# Mutating a nanobody against an Enterococcus faecalis EF0163 family protein

An arginine on a helix stood out in the site studied here, offering a charged, hydrogen-bonding group among tyrosines and aliphatic side chains. It belonged to the target, an EF0163 family protein from Enterococcus faecalis. All structures and binding outcomes were computed, and none was measured.

Target sequence: TDFSLSESDSKAFSEERTRDTVSETTETSVKEMKVNNKELLQSFGEAYANYSSINDRNEKLKKLMTAECIKKNGIDVKTAVQLSSEGNVETVYQSGDNKYAVILTCKQSGRTIRVLLLASVKDGKISEMTYNTIKQEY

Starting nanobody: QVQLQESGGGLVQAGGSLRLSCAASGNIFDILALGWYRQAPGKEREFVAAINDRGKTKYADSVKGRFTISRDNAKNTVYLQMNSLKPEDTAVYYCASEDSNYWGQGTQVTVSS

Structure prediction before any mutation:
């Protein structure tokens, strides 16, 4: 494969709106924090599933991640690479205290891929993450 | 899980050379291109060089003619040969995939005058 920027004629899906969510630290707020974390992880998955470019994806992600997580995952880096994605969040799982797994199905460059995002949440933001692809059978 | 591990950084005098390595491991079948980025103190991380799975290369204008990127497919390793180093090349150098999904932890290069 030649070194190339990704070309795609995939249309961007409408993204879900980003919510401004404020949580209080009471016993009732514990339940609201868990709901807000699931909304956070849904938005996080939607940003990874649906974008017109890596720069577009990264601008959405910056609002959802801690500064340290942004730096570790290169979300603050601009690129000329032309890659787009069109997809859906299949499921958000809570795998532990403040730990989540998000499964995506995406179409990128005419191929369908499944992605597993593992994430930790701290103070209402994604504080750690890993990106993994899952083998897709036809 | 994909891991990218940089090595080869260090302290060098201006005019000197260093060779950086980026070893890729894990499920790397979908990594079509790897590259190098760098971040100097107080600056944004910027593109340096990239090489794809067919050996084609791309360079930032600031390093053209001084840096050479290469790859060893048998070792799943990408190299950045840095010659004629200048103090302006001082930075943490990061290896990353073209799609920005995988990043290394970085290796420090310090060029003294």
């Amino acid at each position: 494969t030649d070194f190339s920027l990704s070309e795609s004629d995939s249309k961007a899906f409408s993204e879900e709106r980003t919510r401004d969510t404020v949580s209080e630290t009471t016993e009732t707020s514990v339940k609201e924090m868990k709901v807000n974390n699931k909304e956070l992880l849904q938005s996080f998955g939607e940003a990874y599933a649906n974008y017109s470019s890596i720069n577009d994806r990264n601008e959405k992600l910056k609002k959802l991640m801690t500064a340290e997580c942004i730096k570790k995952n290169g979300i603050d880096v601009k690129t000329a690479v032309q890659l787009s994605s069109e997809g859906n969040v299949e499921t958000v799982y809570q795998s532990g205290d403040n730990k989540y797994a998000v499964i995506l199905t995406c179409k990128q460059s005419g191929r369908t891929i499944r992605v597993l995002l593992l994430a930790s949440v701290k103070d209402g933001k994604i504080s750690e993450m890993t990106y993994n692809t899952i083998k897709q059978e036809y | 899980q994909v891991q990218l591990q940089e090595s080869g950084g260090g302290l060098v005098q201006a005019g000197g050379s260093l060779r950086l390595s980026c070893a890729a491991s894990g499920n790397i079948f979908d990594i079509l291109a790897l590259g190098w980025y760098r971040q100097a103190p107080g600056k944004e991380r910027e593109f340096v060089a990239a090489i794809n799975d067919r050996g084609k290369t791309k360079y930032a204008d600031s390093v053209k003619g001084r840096f050479t990127i290469s790859r060893d497919n048998a070792k799943n390793t990408v190299y950045l040969q840095m010659n004629s180093l200048k103090p302006e090349d001082t930075a943490v150098y990061y290896c990353a995939s073209e799609d920005s999904n995988y990043w290394g932890q970085g290796t420090q290069v310090t060029v003294s005058s």

Numbering runs sequentially along each chain, without an antibody scheme. Initially, Asn101 in the binder's CDR3 loop hydrogen-bonded to that arginine, Arg57, while framework residues Tyr37, Arg45 and Trp103 lay against target Val77. Each trial mutated the current lead, meaning the best binder so far.

## Trial 1: aspartate 53 to glutamate

Binder Asp53, in CDR2, had no stable target contact. The predicted effect of lengthening it to glutamate was stronger binding, and the variant became the current lead. Glu53 made no stable contact either, leaving the gain unexplained.

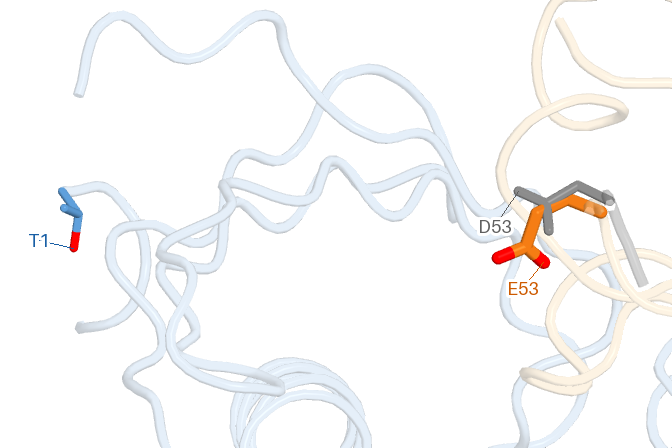
Aspartate 53 to glutamate with target Thr1, showing the old side chain in gray, the new in orange and the target in blue. Only one of the repeated predictions is pictured each time, with dashes for its possible hydrogen bonds; only those that persist from model to model count as bonds in the text.

## Trial 2: serine 100 to leucine

Binder Ser100, in CDR3, grazed target Ile54, Arg57, Asn73 and Gly74. Versus the current lead, the leucine variant was predicted to bind about equally well, and it was not kept. Leu100 nestled against target Ile54, Val77 and Thr79, but binder Arg45 lost its hydrogen bond to the target's Lys71 backbone and its salt bridge to Asp76. These losses may have offset the added packing.

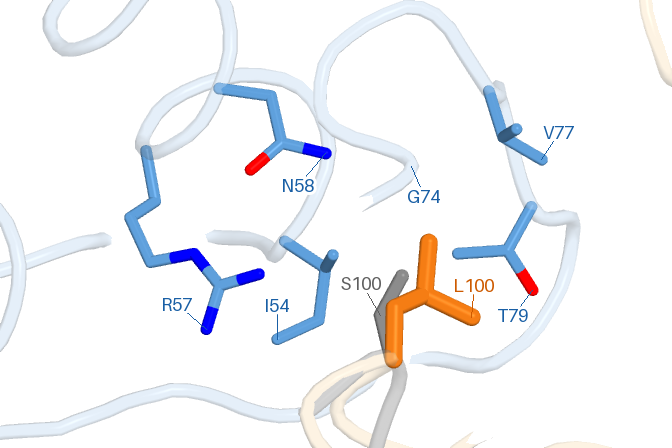
Serine 100 to leucine, with target Ile54, Val77 and Thr79.

## Trial 3: asparagine 101 to phenylalanine, tyrosine 102 to tryptophan

Both CDR3 residues rested on target Tyr131, and Asn101 hydrogen-bonded to it and to Arg57. Were the binder to take on both mutations, the predicted result would be a large loss of binding. No reliable pose emerged, and the pair was dropped. Added bulk or lost hydrogen bonds could have been responsible.

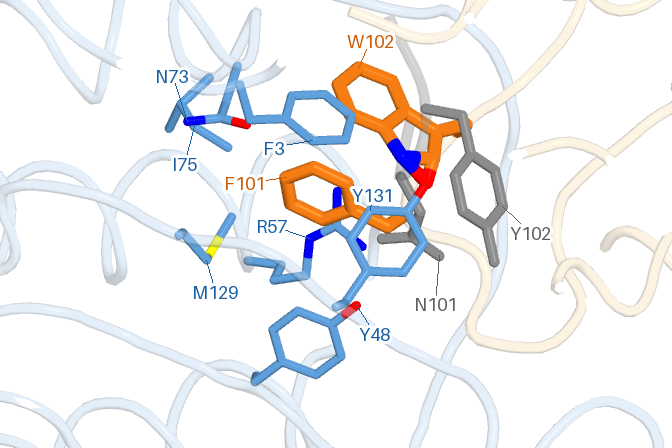
Asparagine 101 to phenylalanine and tyrosine 102 to tryptophan, with target Arg57 and Tyr131.

## Trial 4: aspartate 99 to tryptophan, asparagine 101 to isoleucine

In CDR3, Asp99 brushed target Ile54, Arg57 and Leu83, near the hydrogen bonds of binder Asn101. The computed affinity of this more hydrophobic variant came out far behind the current lead. Its placement was uncertain, and neither mutation could be blamed alone.

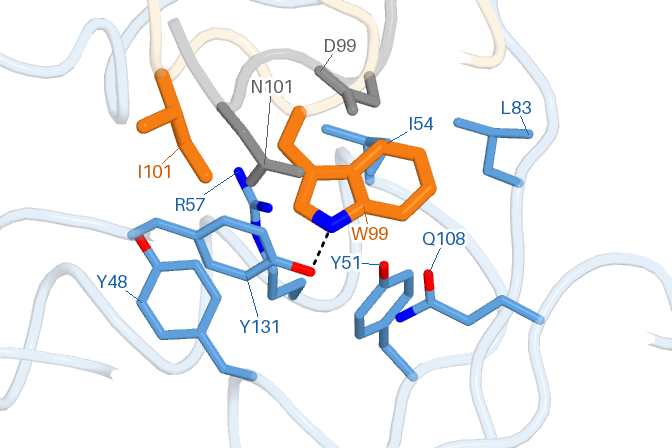
Aspartate 99 to tryptophan and asparagine 101 to isoleucine, with target Arg57, Leu83 and Tyr131.

## Trial 5: serine 100 to asparagine

Binder Ser100 still only skimmed the target around Ile54. With asparagine there, the binder was expected to bind far less avidly than the current lead. Asn100 met target Ile54, and binder Arg45 lost its salt bridge. Leucine had broken that bridge without a net penalty, so burying a polar amide without partners was perhaps the greater cost.

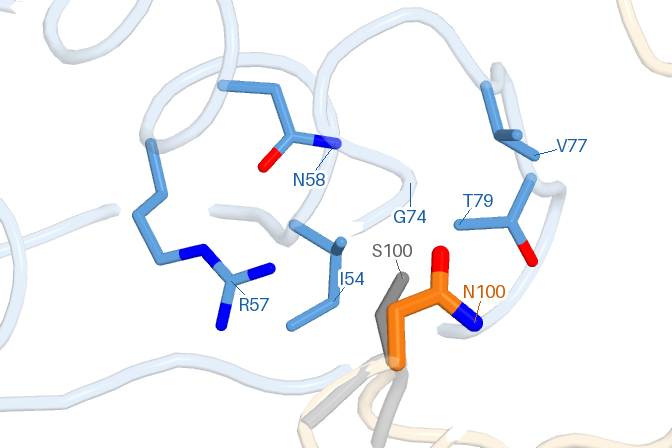
Serine 100 to asparagine, with target Ile54, Arg57 and Val77.

## Trial 6: aspartate 99 to glutamate

Binder Asp99 lightly touched target Ile54, Arg57 and Leu83. The modelled effect of the longer acid was neither stronger nor weaker binding, so the current lead stayed. Glu99 reached target Leu83 and bonded to Arg57 through its backbone. The pose shifted, bringing binder Tyr37 and Phe47 onto target Thr79 but costing binder Arg45 its polar contacts, apparently an even trade.

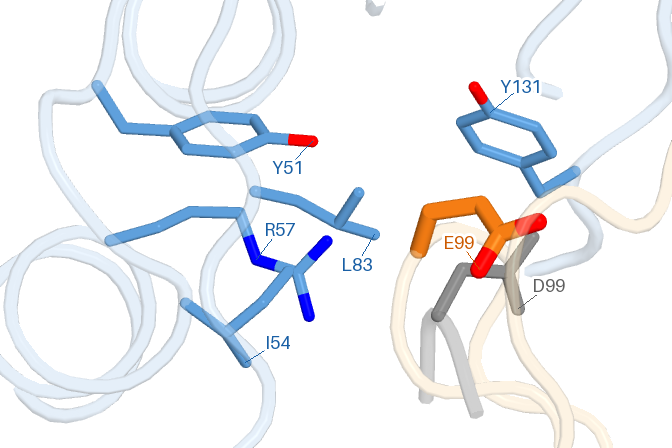
Aspartate 99 to glutamate, with target Arg57 and Leu83.

## Trial 7: glutamate 98 to glycine, serine 100 to phenylalanine

In CDR3, Glu98 leaned on target Val81, while Ser100 made only glancing contacts. Versus the current lead, the double mutant was predicted to bind worse. In a shifted pose, Phe100 covered target Ile54, Val77 and Thr79, but Gly98 scarcely reached Val81. Lost packing and a more flexible loop may have outweighed the ring's contribution.

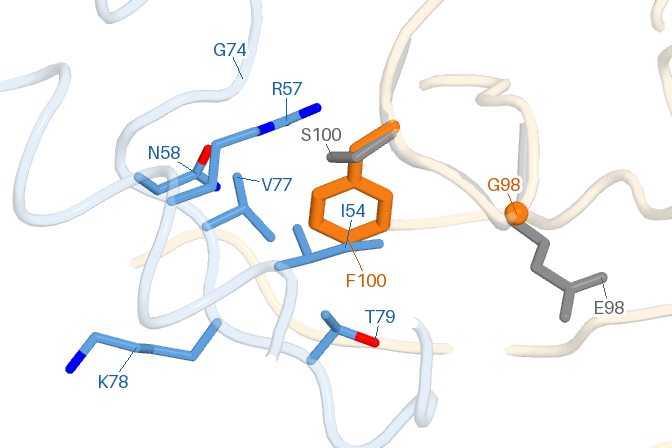
Glutamate 98 to glycine and serine 100 to phenylalanine, with target Ile54, Val77 and Thr79.

## Trial 8: asparagine 101 to histidine

Binder Asn101, hydrogen-bonded to target Arg57 and Tyr131, was now changed alone. Were the binder to take on histidine, the modelled result would be a large loss of binding. His101 still lay against Tyr131 but made neither bond, and the pose moved. Polarity alone seemed insufficient: the position probably needed the size and geometry of asparagine's amide.

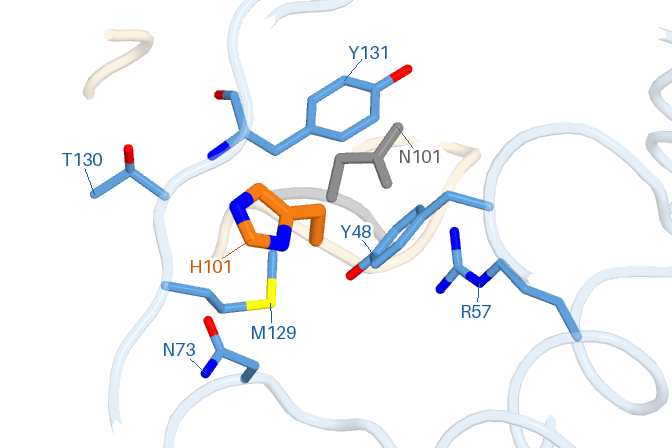
Asparagine 101 to histidine, with target Tyr48, Arg57 and Tyr131.

## Trial 9: aspartate 99 to phenylalanine, asparagine 101 to leucine

Binder Asp99 grazed target Arg57, to which Asn101 was hydrogen-bonded. The predicted affinity of this variant came out far behind the current lead, with no dependable pose. Leucine resembles asparagine in shape but lacks its hydrogen-bonding groups, a plausible cause, although Phe99 may have contributed.

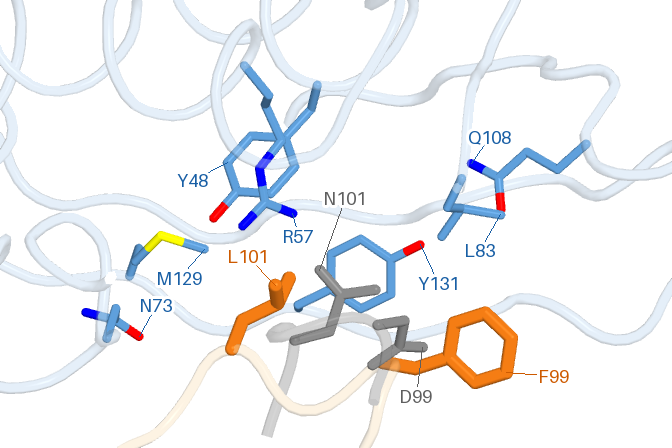
Aspartate 99 to phenylalanine and asparagine 101 to leucine, laid onto the earlier pose, with target Arg57, Leu83 and Tyr131.

## Trial 10: aspartate 30 to asparagine, tyrosine 102 to valine

Binder Asp30, in CDR1, had no lasting contact, while Tyr102 rested on target Tyr131. The binder with both mutations was expected to bind more avidly than the current lead, and replaced it.

Asn30 hydrogen-bonded to target Arg111 and touched Ile113 and Thr133, whereas Val102 had no stable partner. In the shifted pose, binder Asn27 bonded to the target's Thr133 backbone, and binder Leu32 met target Leu83 and Gln108. Engaging CDR1 apparently outweighed losing Arg45's polar contacts and Asn101's bond to Tyr131, though neither mutation was tested alone.

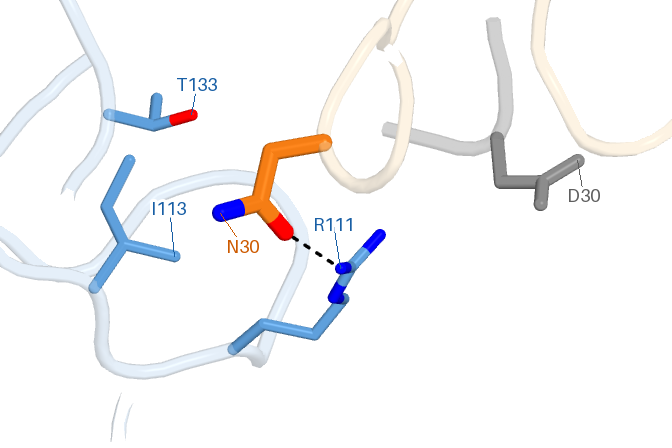
Aspartate 30 to asparagine, with the old binder laid onto the new pose beside target Arg111, Ile113 and Thr133.

## Trial 11: phenylalanine 29 to tyrosine, serine 100 to leucine

In CDR1, Phe29 touched target Lys135 and bonded through its backbone to Arg111. Binder Ser100 now sat against target Tyr131. The predicted effect of the two mutations was weaker binding. Leu100 again found target Ile54, Val77 and Thr79, but Tyr29 left Lys135, and CDR1 lost contacts with target Thr133 and Leu83. That loosening may explain the decline.

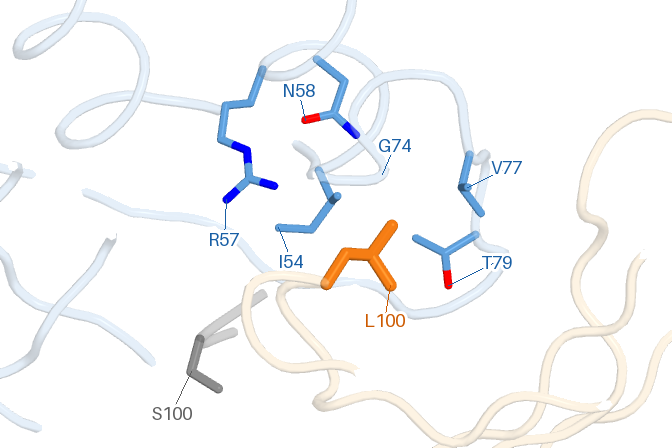
Serine 100 to leucine, with the old binder laid onto the new pose beside target Ile54, Val77 and Thr79.

## Trial 12: glutamate 53 to aspartate, serine 100 to lysine

Binder Glu53 brushed target Ser109, and Ser100 contacted target Tyr131. Versus the current lead, this pair was predicted to bind better, and it was carried forward, undoing the first mutation. Both new residues kept the same partners, while binder Phe29 gained target Ile113, Ile134 and a backbone bond to Thr133. Lysine's long methylene chain may have suited the tyrosine ring, but its share of the gain was not isolated.

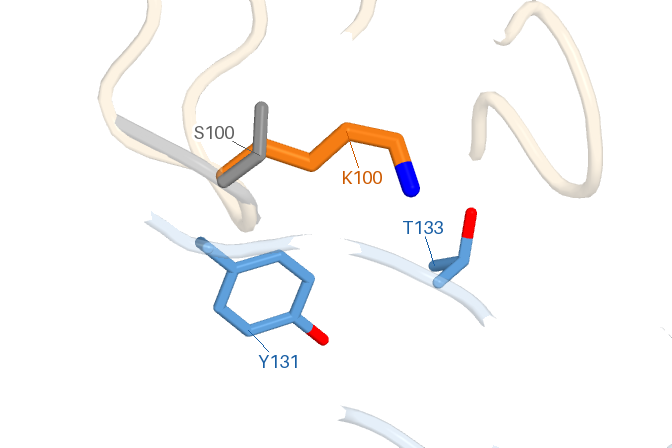
Serine 100 to lysine, with target Tyr131 and Thr133.

## Trial 13: asparagine 30 to glutamine, arginine 54 to histidine

Binder Asn30 now bonded to target Gln108 and touched Ile113, while Arg54 in CDR2 grazed target Ser109. Were the binder to take on both mutations, the expected result would be essentially unchanged binding, so neither was kept. Gln30 bonded to target Arg111 and the Gln108 backbone, and His54 to Ser109. New hydrogen bonds may merely have replaced those made with water.

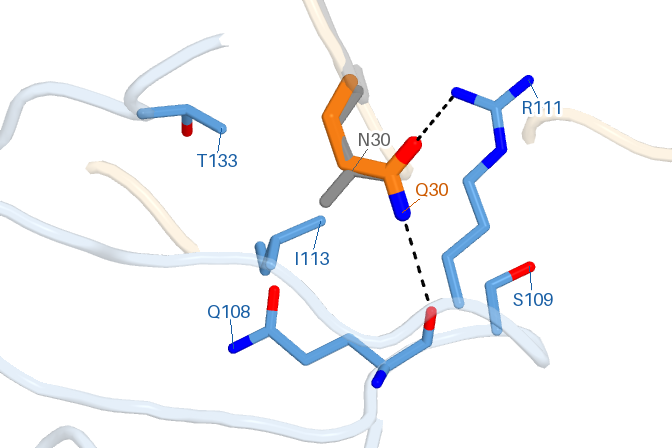
Asparagine 30 to glutamine, with target Gln108, Arg111 and Ile113.

## Trial 14: glutamate 98 to tyrosine

Binder Glu98 lay against target Ile54 and Val81, its backbone bonded to Arg57. The computed affinity of the tyrosine variant came out far behind the current lead. Tyr98 kept Val81 and the backbone bond but lost Ile54, and binder Tyr37 lost its packing against target Thr79. The rigid ring may have fitted poorly, or the negative charge may have mattered.

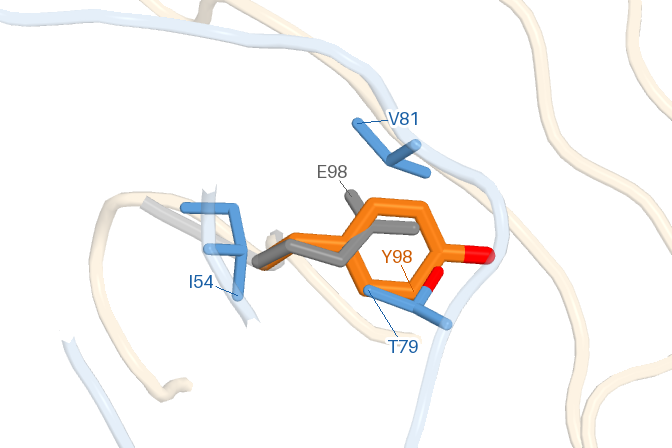
Glutamate 98 to tyrosine, with target Ile54, Thr79 and Val81.

## Trial 15: asparagine 27 to aspartate, phenylalanine 29 to methionine

In CDR1, Asn27 bonded to target Thr133, and Phe29 spanned target Arg111, Ile113, Ile134 and Lys135. The mutated binder was expected to bind about as avidly as the current lead, which stayed. Asp27 preserved the hydrogen bonds, and Met29 touched Thr133 and Lys135. A new salt bridge from binder Asp53 to target Arg111 perhaps helped offset the reduced packing.

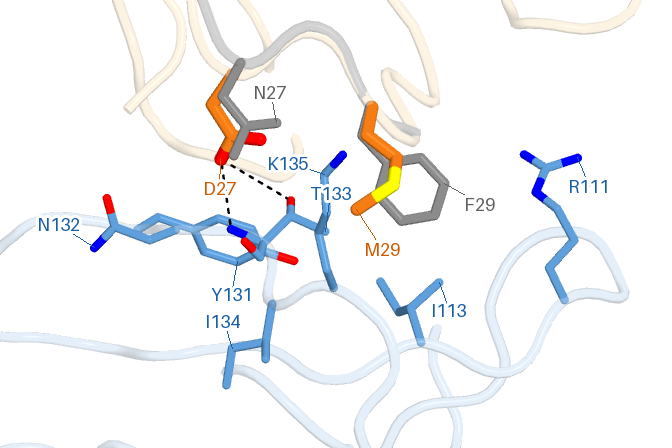
Asparagine 27 to aspartate and phenylalanine 29 to methionine, with target Arg111, Thr133 and Lys135.

## Trial 16: leucine 32 to methionine

Leu32, in CDR1, pressed against target Leu83 and Gln108. The computed effect of methionine was neither stronger nor weaker binding, and leucine was retained. Met32 had the same partners, suggesting that either medium-sized hydrophobic chain would serve.

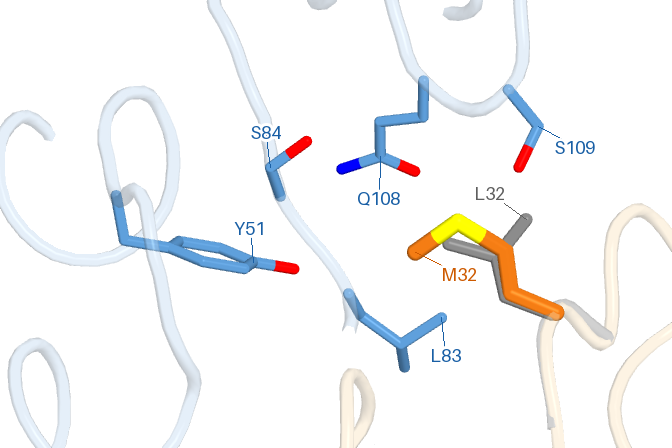
Leucine 32 to methionine, with target Leu83 and Gln108.

## Trial 17: asparagine 27 to histidine, aspartate 53 to serine

Binder Asn27 bonded to the backbone and side chain of target Thr133, while Asp53 skimmed target Ser109. Versus the current lead, this variant was predicted to bind far worse, and it could not be placed reliably. Histidine may have disrupted the Thr133 bonds, but losing the acid at position 53 could also have mattered.

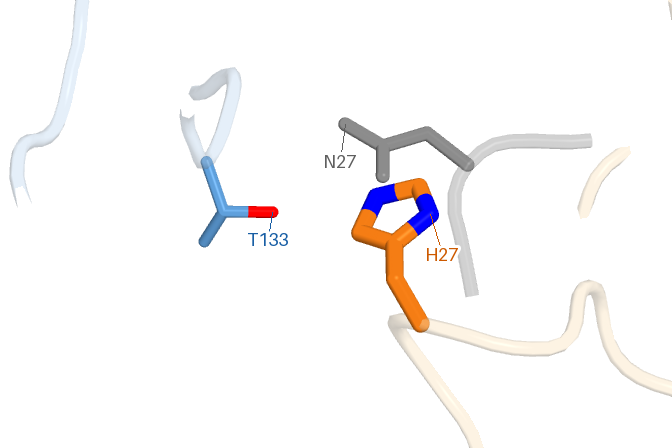
Asparagine 27 to histidine, laid onto the earlier pose, with target Thr133.

## Trial 18: lysine 100 to valine

Binder Lys100 rested on target Tyr131. Were the binder to take on valine, the predicted result would be a large loss of binding. Val100 made no stable contact, and CDR1 lost Phe29's packing against target Ile113 and hydrogen bonds to target Thr133 and Gln108. The short, branched chain probably suited this spot poorly and unsettled the neighboring loop.

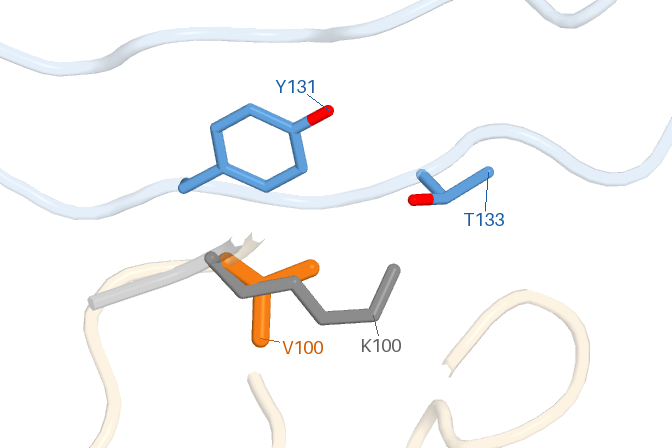
Lysine 100 to valine, with target Tyr131 and Thr133.

## What the target wanted from a binder

The best design came from trial 12 and was predicted to bind far better than the start. It carried aspartate 30 to asparagine, serine 100 to lysine and tyrosine 102 to valine.

Final nanobody: QVQLQESGGGLVQAGGSLRLSCAASGNIFNILALGWYRQAPGKEREFVAAINDRGKTKYADSVKGRFTISRDNAKNTVYLQMNSLKPEDTAVYYCASEDKNVWGQGTQVTVSS

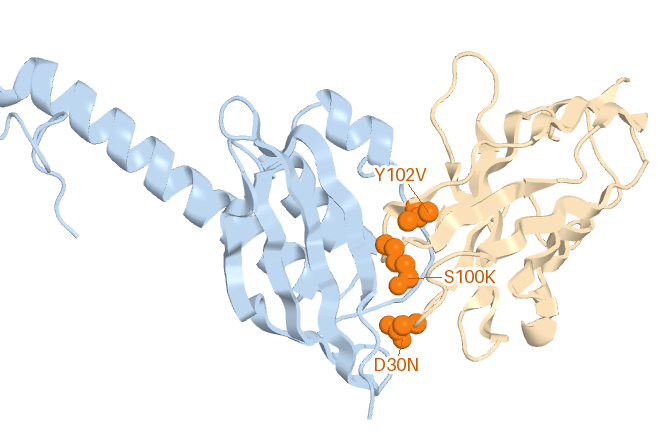
The final complex, with the target pale blue, the binder pale orange and side chains differing from the start as orange spheres.

In CDR3, the predictions favored a compact amide at 101, which finally bonded to target Tyr48, Arg57 and the Asn73 backbone. They also favored glutamate at 98 against target Ile54 and Val81, and lysine at 100 against Tyr131. Framework residues Tyr37, Arg45, Phe47 and Trp103, never varied, held the target loop around Val77 and Thr79.

In CDR1, they favored a small hydrogen-bonding residue at 27 for target Thr133, an amide at 30 near target Gln108, and hydrophobic chains at 29 and 32. They disfavored rings or hydrophobic residues at 101, tyrosine at 98, and asparagine or valine at 100. Extra hydrophobic packing from position 100 brought no predicted gain, and mutations that loosened CDR1 were best avoided.